# Shaping a minibinder against a response regulator

The target is a response regulator transcription factor from Oxalobacteraceae, or possibly one domain of it.

Target sequence: MSHEQGRPLNHPLSPPLQVFLIEDSSLVRELVIESFADIPGITLIGHADSEDEAFDQLERQRCDILILDIQLRQGNGINLLRRLGSQPQQNKQIRIIFSNNVSKGYHRLAGQLGVQYFFDKTSEFTDMRELLEQLGNGTVPSRSPKAD

Starting binder, 76 residues long: SISVRAKQFFALLREARAGGDRKRVAADIRVLRDGFARRLAEAQAKPVKSEDDERTIFRGKFYVIQADKNRPKLSQ

In silico complex, binder last:
Amino acid sequence: MSHEQGRPLNHPLSPPLQVFLIEDSSLVRELVIESFADIPGITLIGHADSEDEAFDQLERQRCDILILDIQLRQGNGINLLRRLGSQPQQNKQIRIIFSNNVSKGYHRLAGQLGVQYFFDKTSEFTDMRELLEQLGNGTVPSRSPKAD
Amino acid sequence: SISVRAKQFFALLREARAGGDRKRVAADIRVLRDGFARRLAEAQAKPVKSEDDERTIFRGKFYVIQADKNRPKLSQ
């Protein structure tokens, strides 16, 4: 009988993974902040509500996990990813789209810009939270695929 | 408080993923869901809504959706 199971990636007493959130809705932002406060192994280090503010902050601080909406009141998340995309790789910045109604075209474009995870804001928040719990405790994440 | 109920909701989901008693977890999620729905309805009924009322409405709708999405999975 095969024993296929996830390997422990529990390395440890590392500092928490640093999360940056790009979200222009204060209601959504407060919800995300409240939800993440009890996730061991992660910490939210900042947020921005526009493309330009996010870019300016991300030039001055590094994050392990970037969570962004595609549509912003000023700018958009895809253009932000293009501006950030030539940054030196620090072994793996995890990029997560947290957005509503992402078209297949945007899904593909975000994938080309290094996004591996997509979550619908309305229906998939608990899936995103589960991913963050797995990342925070060093567990290999299960894929969160969406059949398009 | 809302923060306490949100933490309870996520703790219940973690318990179920860790192999806990799915029937009890589903029942406890239903209690939380009904509480969110009740607070949502109370805020919606106000003729003039404060910022706290708008926050309550948003959060109530959100957690009702999350509970309803996740509760059927636990009944299986």
């Amino acid at each position: 009988m095969s024993h296929e199971q996830g390997r422990p990636l529990n390395h440890p007493l590392s500092p928490p993974l640093q999360v940056f959130l790009i979200e222009d809705s204060s209601l959504v932002r407060e919800l995300v902040i409240e939800s993440f406060a009890d996730i061991p192994g992660i910490t939210l280090i900042g947020h921005a509500d526009s493309e330009d503010e996010a870019f300016d902050q991300l030039e001055r601080q590094r994050c392990d996990i970037l969570i962004l909406d595609i549509q912003l009141r000023q700018g958009n998340g895809i253009n932000l990813l293009r501006r950030l995309g030539s940054q030196p790789q620090q072994n793996k910045q995890i990029r997560i789209i947290f957005s509503n109604n992402v078209s297949k075209g945007y899904h593909r474009l975000a994938g080309q810009l290094g996004v591996q995870y997509f979550f619908d804001k309305t229906s998939e928040f608990t899936d995103m939270r589960e991913l963050l719990e797995q990342l925070g405790n060093g567990t290999v994440p299960s894929r969160s695929p969406k059949a398009d | 408080s809302i923060s306490v109920r949100a933490k309870q909701f996520f703790a219940l989901l973690r318990e179920a993923r860790a192999g806990g008693d799915r029937k009890r977890v589903a029942a406890d999620i239903r209690v939380l869901r009904d509480g969110f729905a009740r607070r949502l309805a109370e805020a919606q009924a106000k003729p003039v809504k404060s910022e706290d009322d708008e926050r309550t409405i948003f959060r109530g709708k959100f957690y009702v959706i999350q509970a309803d999405k996740n509760r059927p999975k636990l009944s299986q």

The site on the target spans two helical stretches and nearby loops. Leu27, Val28, Leu31 and Phe125 offer nonpolar surface, Thr122, Ser123 and Thr126 add small polar side chains, and the acidic residues include Glu30, Glu34, Glu130 and Glu133. The binder meets this site with its first and third helices.

All structures and binding effects here come from computation rather than measurement. Each variant makes substitutions in the running best binder and is compared with it.

## The helical face of the site

Does lysine in place of Arg59, with alanine in place of Ser75, improve, impair or maintain predicted binding? It likely improves it. Arg59 forms a salt bridge with target Glu34, whereas the lysine reaches both Glu30 and Glu34. Position 75 has no lasting target contact either way. The added charge pairing may explain the gain, though neither substitution is tested alone. Both carry forward into the running best.

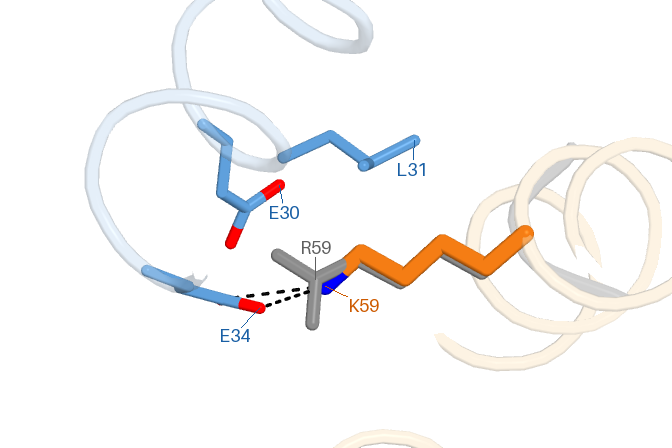
Lysine (orange) in place of Arg59 (gray), with target Glu30, Leu31 and Glu34 in blue. These views use one predicted model apiece and draw its polar contacts as dashes; the text follows the consensus of the predictions, so the two can differ.

What is your verdict on arginine in place of Lys59 and histidine in place of Phe62: a help, a hindrance or neither? A large hindrance, by prediction. Lys59 pairs with target Glu30 and Glu34, and Phe62 rests against target Leu31 and Phe125. The variant has no reliable bound arrangement to inspect, but the more polar histidine may suit that greasy patch poorly.

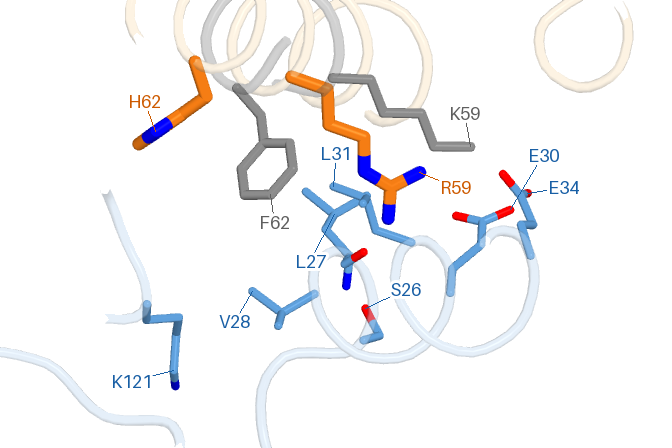
Arginine in place of Lys59 and histidine in place of Phe62, overlaid on the earlier pose near target Glu30, Leu31 and Glu34.

What would you expect from phenylalanine in place of Lys7 and glutamate in place of Leu13? Expect much weaker binding. Lys7 only grazes target Asp38, and the phenylalanine merely brushes Asp38 and Glu34. Leu13 sits against target Thr126, which the glutamate hardly reaches. Lost packing may outweigh a new salt bridge from binder Arg14 to target Asp38.

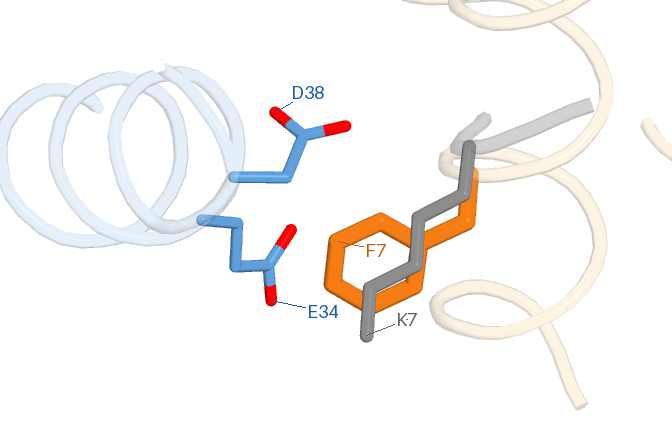
Phenylalanine in place of Lys7, with target Glu34 and Asp38.

Will the modelled grip loosen with histidine in place of Arg55 and asparagine in place of Phe58? Yes, it is predicted to loosen greatly. The salt bridge from Arg55 to target Glu30 fades to a glancing contact. Phe58 covers target Leu27, Val28 and Leu31, while the small, polar asparagine keeps only Leu27. Either loss could contribute.

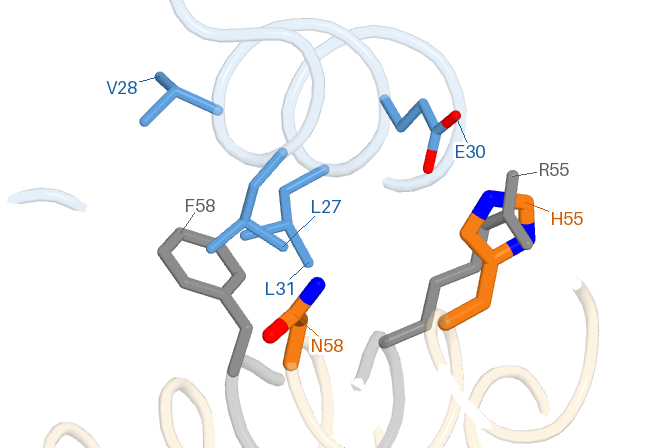
Histidine in place of Arg55 and asparagine in place of Phe58, with target Leu27, Val28, Glu30 and Leu31.

## Around target Thr122 and Thr126

How would you estimate the effect of glutamate in place of Gln44 and isoleucine in place of Lys69? Binding likely improves. Neither residue at position 44, in the binder's second helix, holds a target contact. Lys69 lies against target Ser123, and the isoleucine against both Ser123 and Thr122, although binder Ile65 eases off Thr122. A branched nonpolar side chain may fit this loop better, but the gain belongs to the pair. Both join the running best.

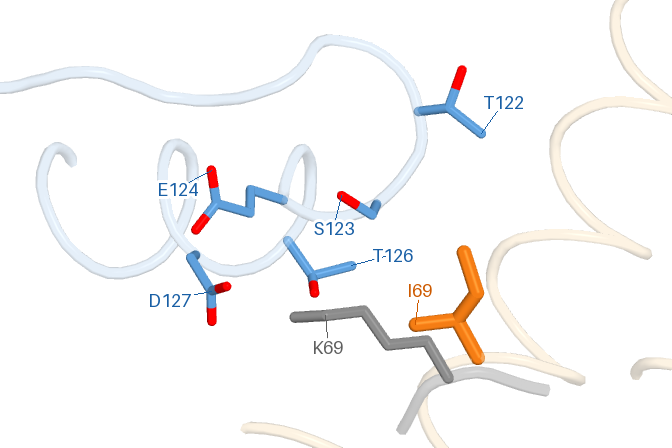
Isoleucine in place of Lys69, with target Thr122, Ser123 and Asp127.

Is asparagine in place of Phe62, with glycine in place of Ile69, a help, a hindrance or neither? A major hindrance, as computed. The variant gives up the ring that meets target Leu31 and Phe125 and the side chain that meets Thr122 and Ser123. It cannot be placed dependably on the target, so blaming lost nonpolar surface is an inference.

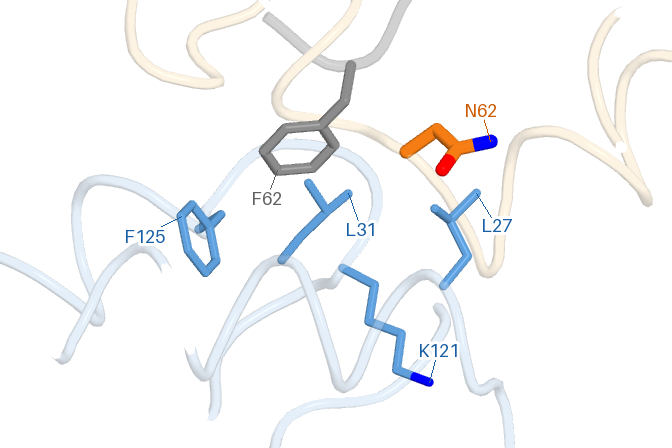
Asparagine in place of Phe62, with target Leu27, Leu31, Lys121 and Phe125.

What should follow from aspartate in place of Arg17 and glutamine in place of Phe62? Expect far weaker binding. Arg17 forms salt bridges with target Glu130 and Glu133, whereas aspartate brings a negative charge close to Glu130. The glutamine keeps target Leu31 but loses Phe125. The binder also shifts, and its Asn70 stops nestling against target Thr126. Repulsion and poorer packing plausibly combine.

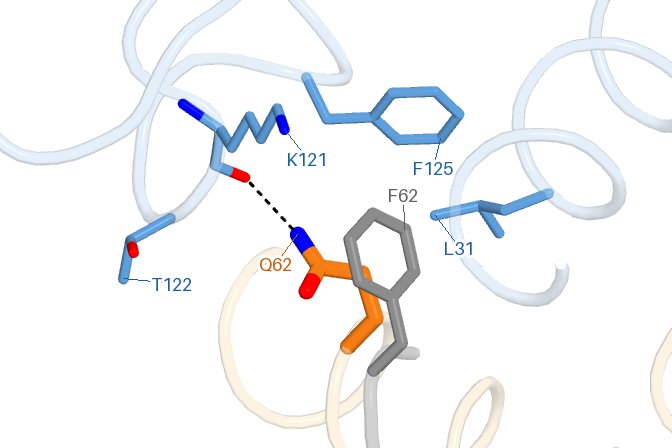
Glutamine in place of Phe62, with target Leu31, Lys121, Thr122 and Phe125.

Is the target likely to be held less tightly with methionine in place of Leu13 and aspartate in place of Gln66? Yes, much less tightly, by prediction. Methionine preserves the contact with target Thr126. Gln66 hydrogen-bonds to the backbone of target Thr122, but the shorter aspartate bonds to Thr126 instead. Binder Asn70 loses its own bond to Thr126, and binder Phe10 leaves target Ser35. The rearranged hydrogen bonds may be the cost.

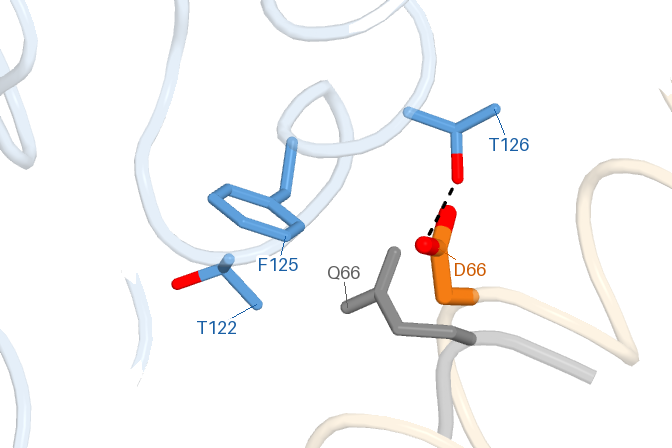
Aspartate in place of Gln66, with target Thr122, Phe125 and Thr126.

Do leucine in place of Ile69 and tyrosine in place of Asn70 improve, impair or maintain predicted binding? They likely impair it severely. Leucine retains target Ser123 but lets go of Thr122. Asn70 both lies against target Thr126 and hydrogen-bonds to it, while tyrosine scarcely meets it, perhaps being too bulky to position its hydroxyl there.

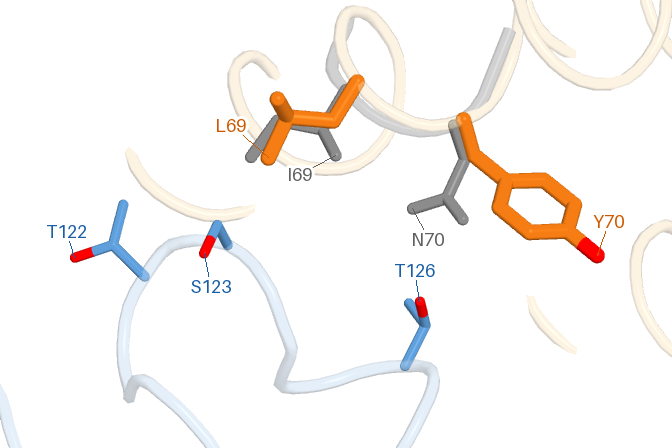
Leucine in place of Ile69 and tyrosine in place of Asn70, with target Thr122, Ser123 and Thr126.

Would you call leucine in place of Arg5, with glycine in place of Ile69, a help or a hindrance? Neither, really: predicted binding is about the same, and the running best stands. Position 5 has no stable target contact before or after. Glycine gives up target Thr122 and Ser123, and binder Asn70 loses its packing against Thr126. However, binder Ile65 and Gln66 settle onto target Thr122 and Thr126 respectively, which may compensate.

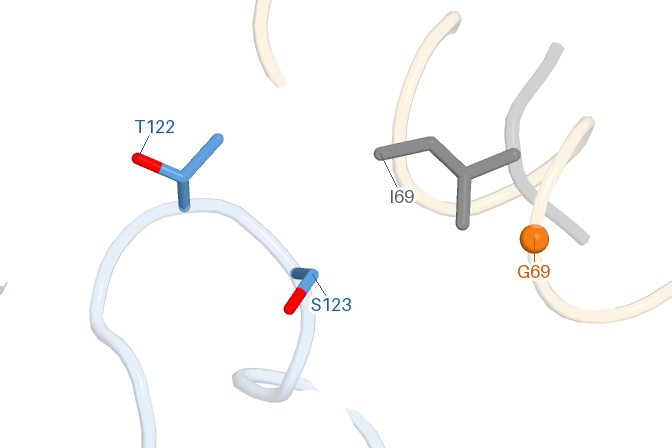
Glycine in place of Ile69, with target Thr122 and Ser123.

## The binder's aromatic residues and their neighbors

What would you expect with threonine in place of Phe9 and glutamine in place of Arg14? Expect weaker binding. Threonine loses the ring's contact with target Thr126. Neutral glutamine removes a positive charge from beside target Arg129, but also forfeits the salt bridge to Glu133. New packing by binder Lys7, Phe10 and Ile65 apparently fails to make up the difference.

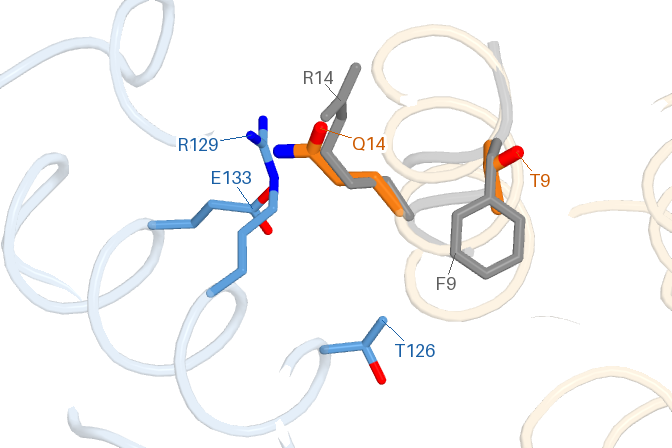
Threonine in place of Phe9 and glutamine in place of Arg14, with target Thr126, Arg129 and Glu133.

Will modelled binding be less tight with glutamine in place of Arg55 and phenylalanine in place of Tyr63? Yes, it is predicted to be less tight. Glutamine drops the salt bridge to target Glu30 and just skims Leu27. Tyr63 only brushes target Leu31 and Ser35, while phenylalanine sits properly against Leu31. That closer fit seems insufficient to repay the lost charge pair.

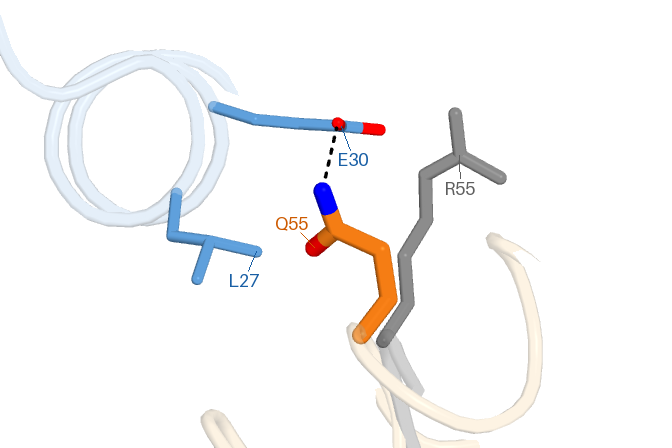
Glutamine in place of Arg55, with target Leu27 and Glu30.

What is your estimate for glutamate in place of Phe58 and serine in place of Gln66? Binding is likely much impaired, and no trustworthy pose emerges. Phe58 covers target Leu27 and Val28, unpromising partners for a charged group. Serine may also be too short to reproduce the hydrogen bond from Gln66 to the backbone of target Thr122.

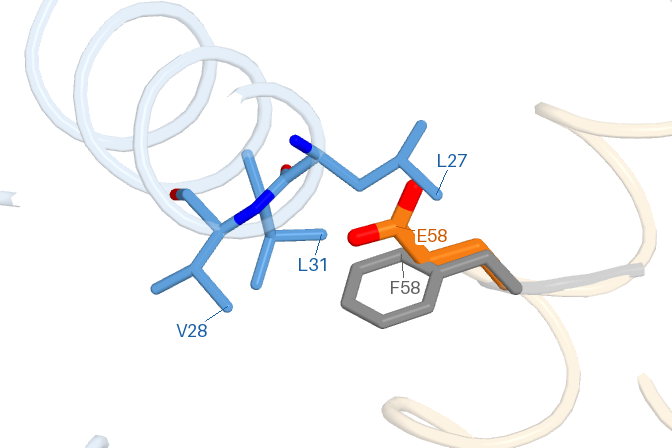
Glutamate in place of Phe58, overlaid on the earlier pose with target Leu27, Val28 and Leu31.

Do tyrosine in place of Phe9 and valine in place of Ile65 help, hinder or do neither? They are predicted to hinder. Position 9 trades packing against target Thr126 for a hydrogen bond to it, and position 65 stays at the fringe of target Thr122. Binder Gln66 also gains a bond to Thr126, while binder Phe10 loses target Ser35. These contacts do not clearly explain the decline.

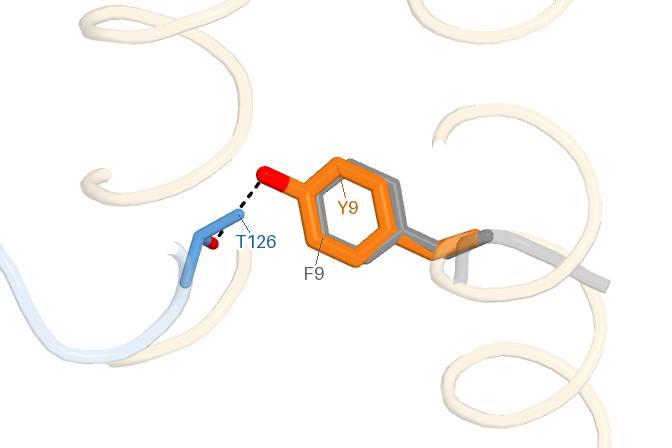
Tyrosine in place of Phe9, with target Thr126.

What might come of lysine in place of Phe10 and valine in place of Ile65? Expect much weaker binding, with no convincing placement on the target. Phe10 lies against target Ser35, Phe125 and Arg129, whereas Ile65 hardly meets Thr122. Lysine would remove a broad ring and could bring positive charge near Arg129, a plausible but unisolated cause.

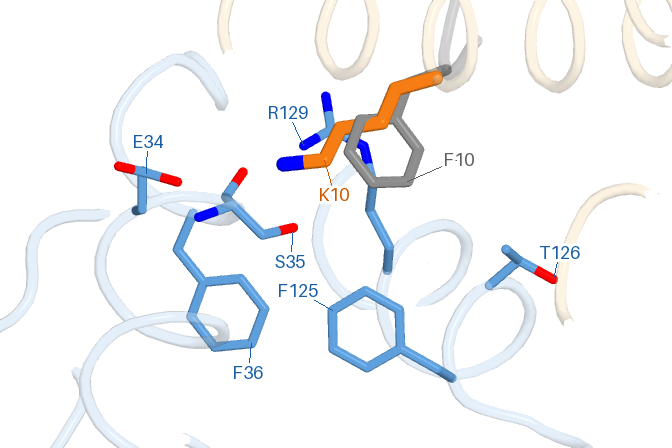
Lysine in place of Phe10, overlaid on the earlier pose with target Ser35, Phe125 and Arg129.

Will the computed hold slacken with threonine in place of Phe10 and phenylalanine in place of Tyr63? Yes, a far looser hold is predicted. Threonine meets target Glu130 instead of Ser35, Phe125 and Arg129. The first helix rearranges its contacts: binder Arg17 gains a salt bridge to target Asp127, but it and Arg14 lose packing. Position 63 now fits against target Leu31 and Phe125, apparently too little to offset the missing ring.

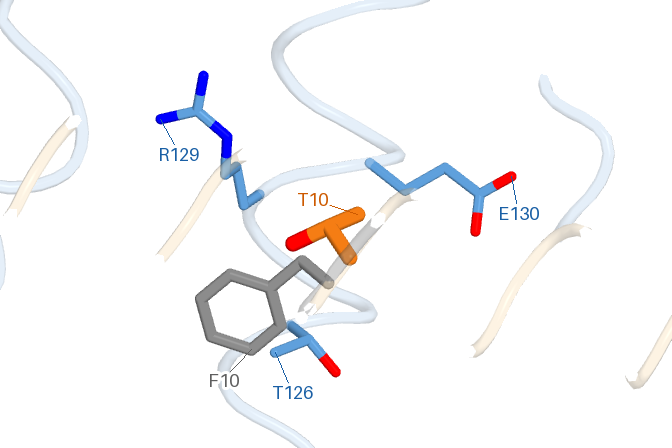
Threonine in place of Phe10, with the earlier binder overlaid on the new pose beside target Thr126, Arg129 and Glu130.

## Along target Leu27 to Glu34

Would glutamate in place of both Leu13 and Lys59 improve, impair or maintain predicted binding? It likely impairs it greatly. In the running best, Leu13 rests on target Thr126 and Lys59 pairs with target Glu34. No credible complex emerges for the variant, but added negative charge probably suits this acidic site badly.

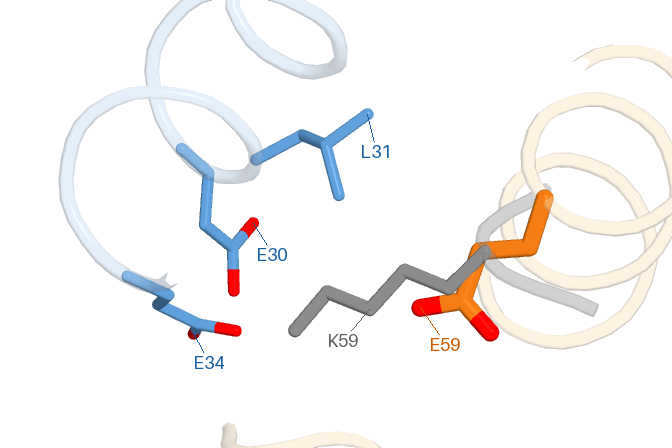
Glutamate in place of Lys59, with target Glu30, Leu31 and Glu34.

What is your verdict on leucine in place of Phe58 and threonine in place of Phe62: help or hindrance? Neither, by prediction, so the running best stays. Leucine keeps target Leu27 and Val28 and adds Leu31, while threonine retains Leu31 and Phe125. Binder Tyr63 and Ile65 gain packing as Asn70 loses some, and Gln66 gains a hydrogen bond to the backbone of target Ser123. Covering this patch seems to matter more than having aromatic rings.

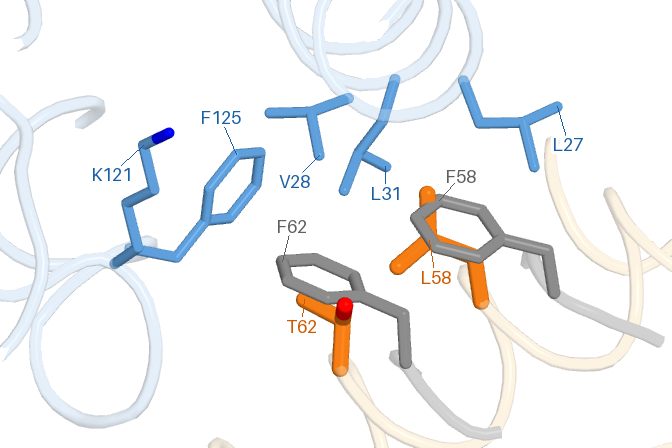
Leucine in place of Phe58 and threonine in place of Phe62, with target Leu27, Val28, Leu31 and Phe125.

What would you expect from lysine in place of Arg55 and tyrosine in place of Lys73? Expect weaker binding. The new lysine keeps the salt bridge to target Glu30 and also leans against that residue. Tyrosine loses the faint contacts of Lys73 with target Ser123 and Asp127. Removing positive charge near Asp127 might matter, but the contacts give no clear explanation.

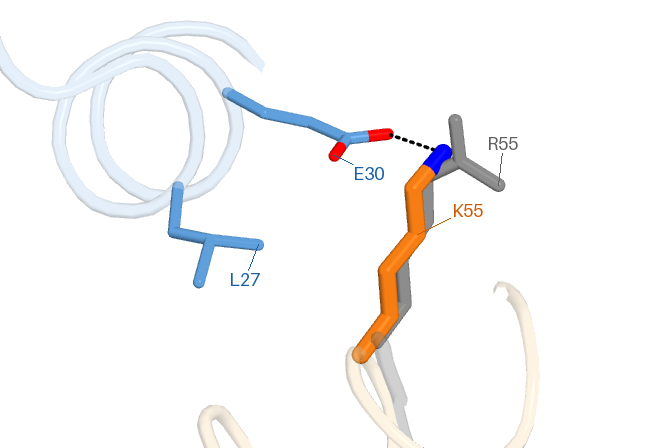
Lysine in place of Arg55, with target Leu27 and Glu30.

## The whole interface

The best design overall has glutamate in place of Gln44, lysine in place of Arg59, isoleucine in place of Lys69 and alanine in place of Ser75. It is predicted to bind far better than the starting design, and its interface is modelled with confidence.

Final sequence: SISVRAKQFFALLREARAGGDRKRVAADIRVLRDGFARRLAEAEAKPVKSEDDERTIFKGKFYVIQADINRPKLAQ

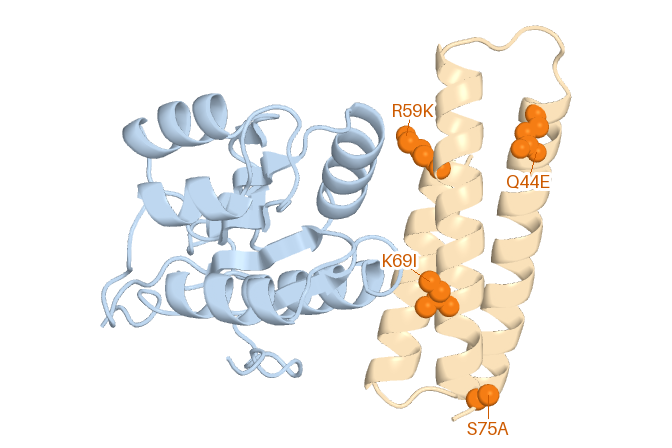
The final complex, with the target pale blue, the binder pale orange and side chains that differ from the start as orange spheres.

On the binder's first helix, the predictions favor nonpolar Phe9 and Leu13 against target Thr126, and a broad ring at position 10 against target Ser35, Phe125 and Arg129. Beside them, Arg14 and Arg17 supply positive charge for target Glu130 and Glu133.

On the third helix, they favor Arg55 and Lys59 opposite target Glu30 and Glu34, with positions 58 and 62 covering the nonpolar patch. Phenylalanines serve there, and leucine paired with threonine does about as well. The amides of Gln66 and Asn70 provide hydrogen bonds to the target's Thr122 backbone and to Thr126. Isoleucine suits position 69, although neighbors appear able to cover for it.

Because substitutions come in pairs, each single preference remains an inference. Taken together, the predictions argue against acidic side chains facing the target's glutamates, strongly polar ones at binder positions 10, 58 and 62, and giving up established salt bridges or hydrogen bonds for extra contact elsewhere.